# Mutating a minibinder against diphthamide biosynthesis protein 4

The target was diphthamide biosynthesis protein 4 from Gamasina, possibly a single domain of it.

Target sequence: MDKYSLLGLSRDCTEEEIRNAYKRLALKCHPDKPTGDRETFSSLEQAYKTLSEPSARASYDNELANASKLMHPVWQAVNLDDMELLDDSYRMDCRCGASLQAGKQSLVNLPALIECNDCSTMVRVDPAA

Starting binder: SMPTAEEITEFMMRAFAIVDEPYPGESNAEKLRRLNELIDEAAPEMSPRTVAFLKRIASMLMQ

Computed backbone of the complex, before any changes:
């Protein structure tokens, strides 16, 4: 759970919204209160510390952007051994029925992601066992 | 005796008010003095976690 979600905010929230969300949640979650939770309270403090300081917030936002680029929705995974080798490419049947092809250069560094042109499903190609 | 949830809330709300609702023309030094007075008031009555929270509020004024 990222720090914005922990505070119940969007990534484009204002500093005032961050402060108000922190205050509301900290009052509820303080570990000395019956509704409190030490782990949640500590997480709220760390989120506020990061998001309330502009430089730290910018660094955190960059980390989120980079993580988002590395996470792709994958509908299926196959091993390279499961693909049909043609002269210049690898081929497989997509679950939608289309032929999915990738050039050998696209599959030099595995695992790799390829996209079906017909249904836009993502397939992860793993190295041979 | 143990502080009640209402007592804990009162100290937390007072700390927030010092930061967010300063007196007209109040300097950061004056705000910090009021926070330190609040911390001194809380120390004999509140848990170390509540006192640490109040000190973190004071530290945020220095950002």
């Amino acid at each position: 759970m990222d720090k914005y979600s922990l505070l119940g905010l969007s990534r484009d929230c204002t500093e005032e919204e961050i402060r108000n969300a922190y205050k509301r949640l900290a009052l509820k979650c303080h570990p000395d209160k019956p509704t409190g939770d030490r782990e949640t309270f500590s997480s709220l403090e760390q989120a506020y510390k990061t998001l309330s300081e502009p430089s730290a917030r910018a660094s955190y936002d960059n980390e989120l952007a980079n993580a988002s680029k590395l996470m792709h929705p994958v509908w299926q995974a196959v091993n390279l051994d499961d693909m049909e080798l043609l002269d210049d490419s690898y081929r497989m049947d997509c679950r939608c029925g289309a032929s999915l092809q990738a050039g050998k250069q696209s599959l030099v560094n595995l695992p790799a992601l390829i996209e079906c042109n017909d249904c836009s499903t993502m397939v992860r190609v793993d190295p041979a066992a | 005796s143990m502080p009640t949830a209402e007592e804990i809330t009162e100290f937390m709300m007072r700390a927030f008010a010092i930061v967010d609702e300063p007196y007209p023309g109040e300097s950061n030094a004056e705000k910090l003095r009021r926070l330190n007075e609040l911390i001194d008031e809380a120390a004999p009555e509140m848990s170390p976690r509540t006192v640490a929270f109040l000190k973190r509020i004071a530290s945020m004024l220095m950002q």

Every structure and binding outcome here came from prediction, and nothing was measured.

## Step 1: M13N

Met13, in the binder's first helix, lay against target Leu27. With asparagine there, the design was predicted to bind worse than the starting binder, which remained the template. The complex could not be modelled reliably, but a short amide was probably a poor partner for leucine in this arrangement.

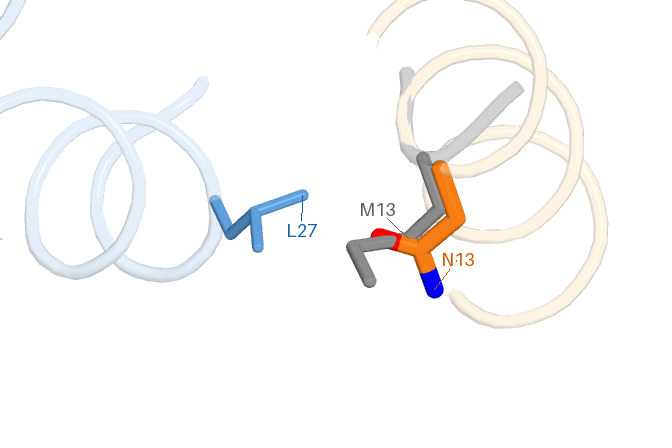
M13N beside target Leu27, with the old side chain gray, the new one orange and target residues blue. Throughout, dashed lines are the polar contacts of just the one model drawn; the text follows the consensus of the predictions, so the two can differ.

## Step 2: M12E and F53L

Binder Met12 touched target Ala26, Leu27 and His30, while Phe53, in the third helix, met target Phe41. The pair was predicted to bind worse and had no dependable placement. A charge against a largely nonpolar patch could have been responsible, as could the loss of an aromatic ring.

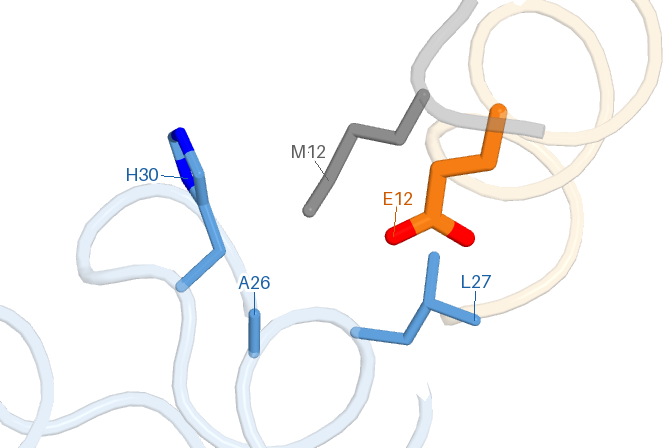
M12E with target Ala26, Leu27 and His30.

## Step 3: D20N

Asp20, on the binder's first helix, formed salt bridges with target Arg19 and Lys23. Predicted binding worsened with asparagine, and the binder's position became uncertain. Since the amide is similar in size but neutral, the missing charge was the likely cause.

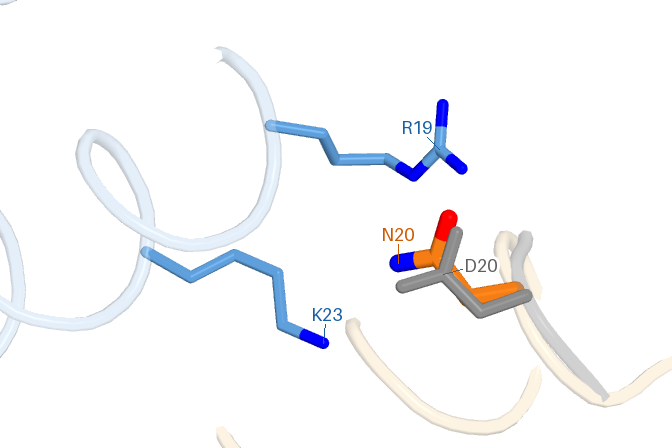
D20N with target Arg19 and Lys23.

## Step 4: I8E and Q63E

Binder Ile8 rested on the target loop carrying His30, Asp32 and Lys33, and the terminal Gln63 had no lasting partner. This variant was predicted to bind worse, with no trustworthy model of its contacts. Glu8 may have been repelled by Asp32, though the mutations were not separated.

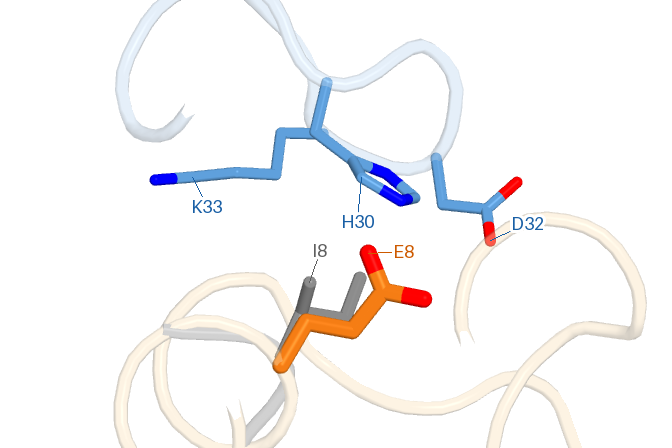
I8E with target His30, Asp32 and Lys33.

## Step 5: M60A

Met60, late in the binder's third helix, touched target Tyr48. Alanine was predicted to bind about as well, and the template was kept. Ala60 met target Tyr22 and Tyr48, binder Phe53 gained target His30, and binder Arg56 stopped lying against target Glu45. A small adjustment apparently made up for the shorter side chain.

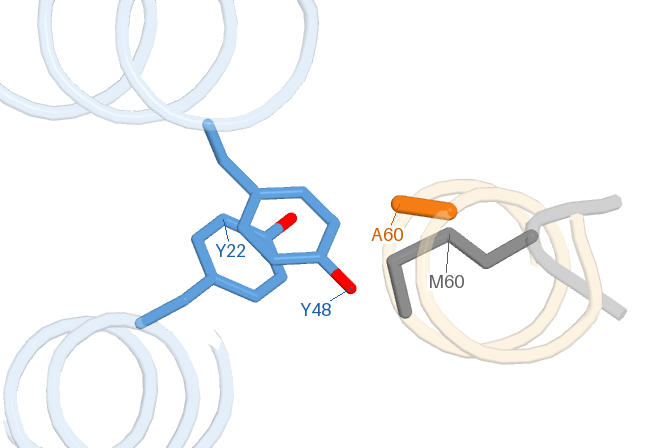
M60A with target Tyr22 and Tyr48.

## Step 6: D20N and Q63A

Binder Asp20, the partner of target Arg19 and Lys23, was neutralized again, now with the unengaged Gln63 trimmed to alanine. The design was predicted to bind worse and could not be placed with confidence. D20N alone had done the same, so the lost charge seemed explanation enough.

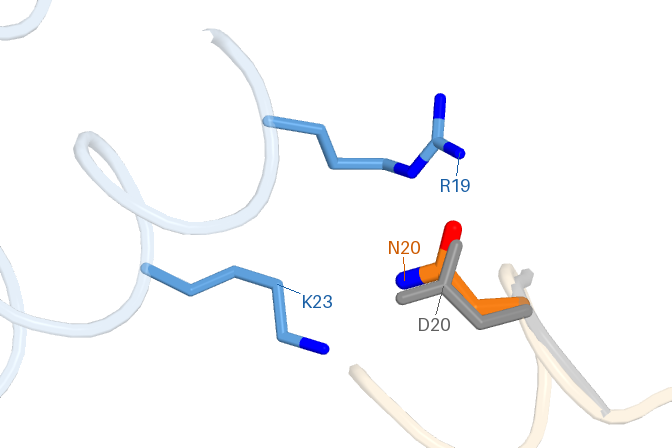
D20N near target Arg19 and Lys23.

## Step 7: M12F

Binder Met12, in contact with target Ala26, Leu27 and His30, became phenylalanine. The variant was predicted to bind far better and became the template.

Phe12 lay along target His30, Asp32 and Lys33. Elsewhere, binder Phe53 picked up target Ala26 and His30, while binder Phe16 left target Leu27. The broad, rigid ring probably gave the loop a better surface to rest on than flexible methionine had, and the interface resettled around it.

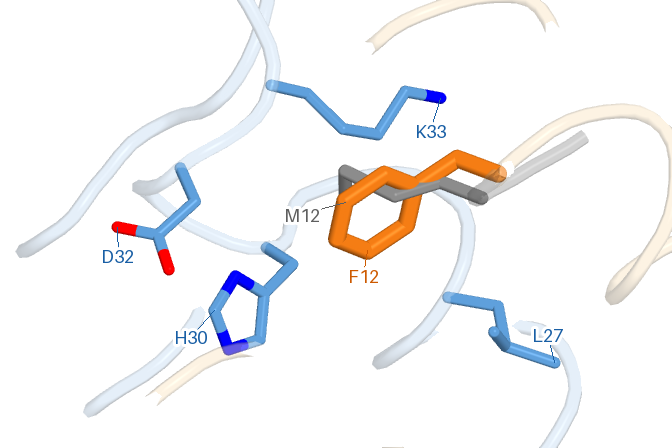
M12F with target Leu27, His30, Asp32 and Lys33.

## Step 8: R56W

In the template, Arg56 of the third helix hydrogen-bonded to target Tyr22 and formed a salt bridge with Glu45. Tryptophan was predicted to bind far worse, leaving the docking uncertain. An indole cannot supply the positive charge, and its bulk may have suited this polar spot poorly.

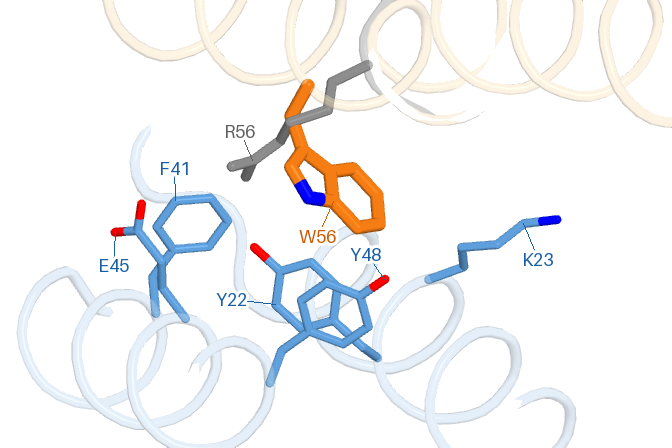
R56W with target Tyr22, Lys23, Phe41, Glu45 and Tyr48.

## Step 9: I57V

The neighbouring binder residue, Ile57, leaned on target Lys23. Shortened to valine, it gave a design predicted to bind worse. Val57 still reached Lys23, so the contacts did not explain the decline, although isoleucine's exact shape may have mattered.

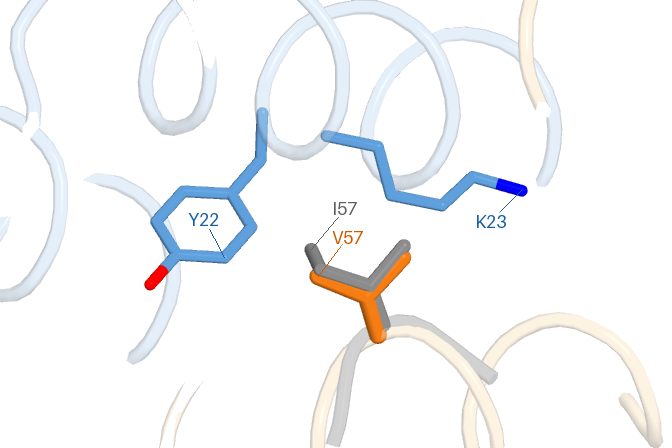
I57V with target Tyr22 and Lys23.

## Step 10: I8D and F12I

Binder Ile8 now sat against target Pro34, and Phe12 against His30, Asp32 and Lys33. Replacing both was predicted to make binding far worse.

Asp8 touched and hydrogen-bonded to target His30 but came close to the like-charged Asp32. Ile12 reached only target Leu27. Binder Ala5 gained target Lys33 and Phe16 regained Leu27, while binder Ser47 lost its hydrogen bond to Asp32 and Phe53 lost Ala26. Charge repulsion and removal of the ring were both plausible causes.

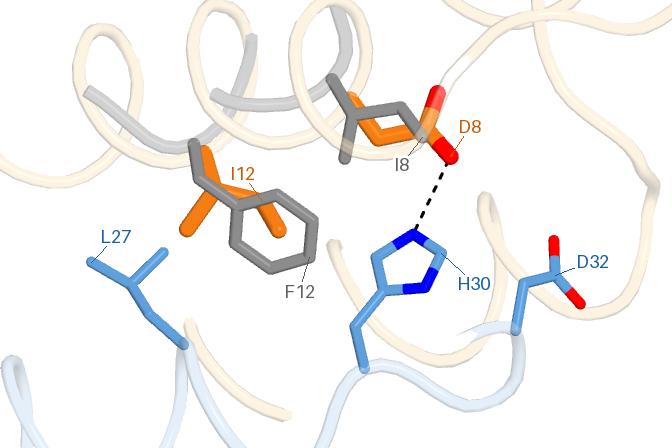
F12I and I8D with target Leu27, His30 and Asp32.

## Step 11: I8V and M13N

Binder Ile8 touched target Pro34, whereas Met13 no longer had a consistent partner. The double mutant was predicted to bind better and took over as the template.

Val8 only grazed target Asp32, Lys33 and Pro34, and Asn13 made no stable contact. This did not account for the gain, and neither mutation could be credited alone. M13N had been unfavorable in step 1, but position 13 had since left Leu27, which may be why asparagine was now acceptable.

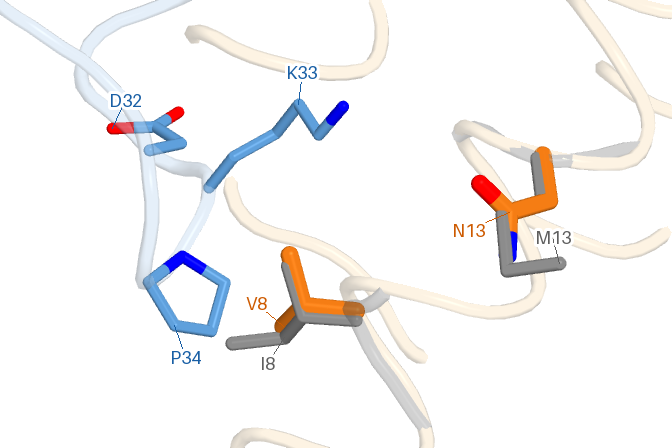
I8V and M13N with target Asp32, Lys33 and Pro34.

## Step 12: D20E and L54K

By now binder Asp20 lay against target Arg24 in a salt bridge, and Leu54, in the third helix, brushed target Leu27. The variant was predicted to bind far worse, with no reliable complex. Glutamate kept the charge but may have been too long, or lysine may have disturbed a nonpolar site.

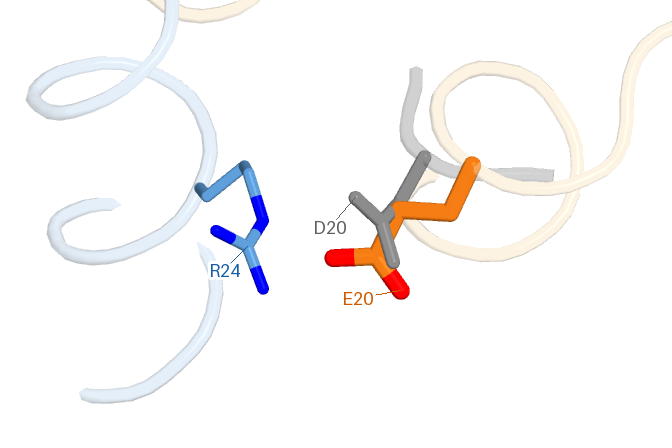
D20E with target Arg24.

## Step 13: M60R and L61A

Binder Met60 spanned target Arg19, Tyr22, Lys23 and Tyr48, and Leu61 also touched Lys23. Together, the mutations were predicted to bind far worse, and the pose became doubtful. Arginine would have added positive charge beside Arg19 and Lys23, while alanine would have removed nonpolar contact. Either could have contributed.

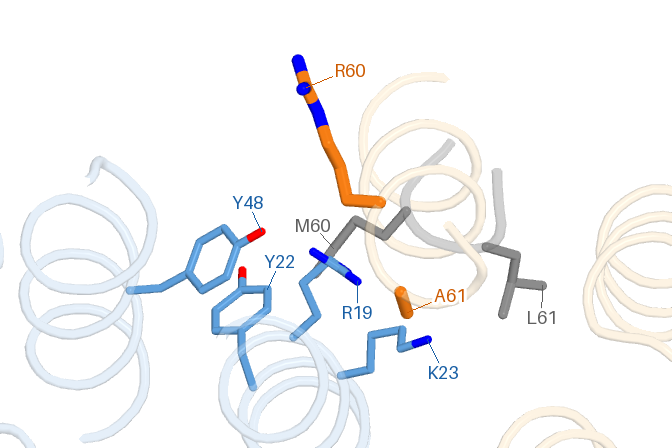
M60R and L61A with target Arg19, Tyr22, Lys23 and Tyr48.

## Step 14: A15W

Ala15, in the binder's first helix, made only glancing contact with target Leu27. With tryptophan, predicted binding was far worse and no convincing arrangement emerged. There was probably too little room for so large a ring.

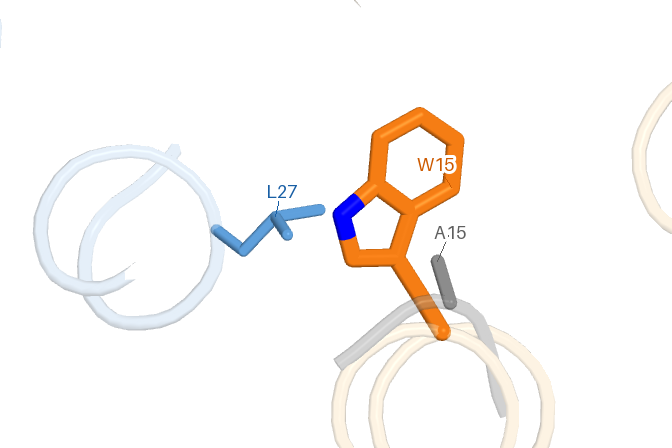
A15W with target Leu27.

## Step 15: I57M

Binder Ile57, still against target Lys23, was changed to methionine. This design was predicted to bind far worse, and its contacts could not be trusted. With both a shorter and a longer nonpolar residue faring poorly, the site appeared to depend on isoleucine's particular size and branching.

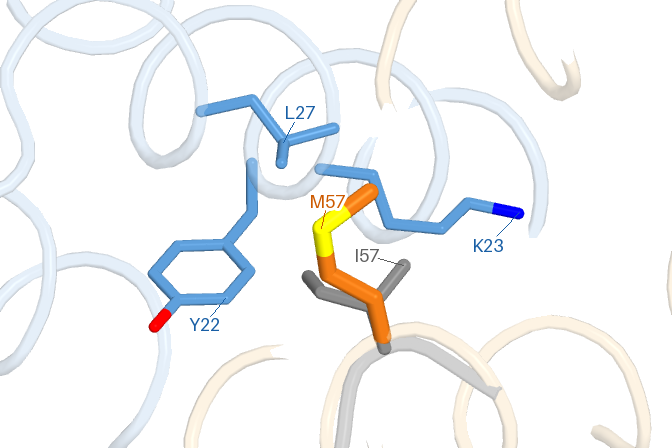
I57M with target Tyr22, Lys23 and Leu27.

## Step 16: F16Q

Phe16, in the binder's first helix, lay across target Arg24 and Lys28. Glutamine left predicted binding about the same and was not carried forward. Gln16 hydrogen-bonded to the backbone of both residues, and binder Phe12 gained target Leu27, but binder Asp20 lost its salt bridge with Arg24. The gains and losses seemed to cancel.

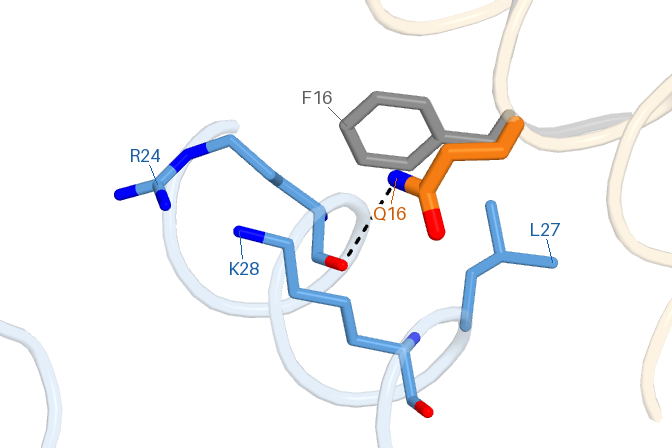
F16Q with target Arg24, Leu27 and Lys28.

## Step 17: F53W

Binder Phe53 sat among target Ala26, Leu27, His30 and Phe41. The tryptophan variant was predicted to bind better, making it the new template.

Trp53 kept those contacts and added a hydrogen bond to target Tyr22. Binder Phe12, Thr50 and Ile57 gained contact with target Leu27, His30 and Tyr22, respectively. Target Asp32 lost its salt bridge with binder Arg49, its hydrogen bond with Ser47 and a backbone hydrogen bond with Thr50. A fuller aromatic fit, together with the indole's hydrogen-bond donor, probably outweighed those losses.

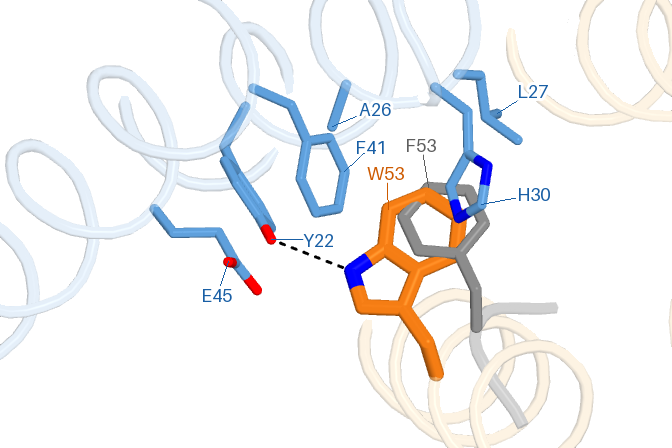
F53W with target Tyr22, Ala26, Leu27, His30, Phe41 and Glu45.

## The resulting design

The best design carried I8V, M12F, M13N and F53W. It was predicted to bind far better than the starting binder, through a confidently modelled interface.

Final sequence: SMPTAEEVTEFFNRAFAIVDEPYPGESNAEKLRRLNELIDEAAPEMSPRTVAWLKRIASMLMQ

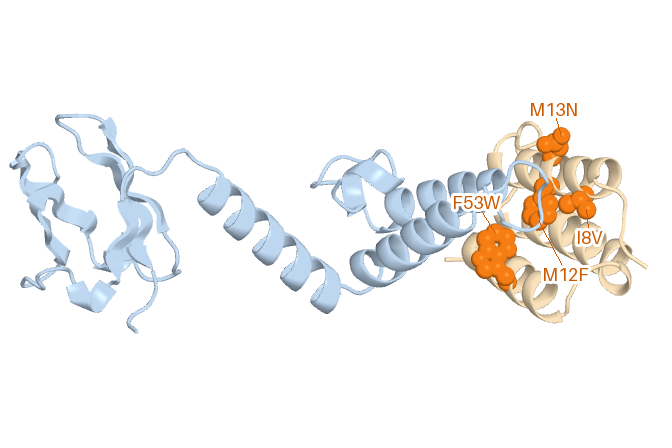
The final complex, with the target pale blue, the binder pale orange and side chains that differ from the start as orange spheres.

## What this target wants from a binder

The predictions favored aromatic residues on either helix, both meeting target Leu27 and His30. Binder Phe12 also covered target Asp32 and Lys33, and Trp53 reached Ala26 and Phe41 while hydrogen-bonding to Tyr22. Binder Thr50, never varied, added a hydrogen bond to Asp32.

Around target Tyr22 and Lys23, the models preferred isoleucine at binder position 57, with nonpolar Met60 and Leu61 nearby, though alanine was tolerated at 60 in the starting design. They also favored aspartate at 20, facing the target's basic residues, and arginine over tryptophan at 56, although Arg56 was not among the final contacts. Position 16 accepted phenylalanine or glutamine.

The predictions argued against bulk at position 15 and against reshaping Ile57. Less certainly, since these mutations came in pairs, they disfavored acids at 8 and 12 and positive charges at 54 and 60.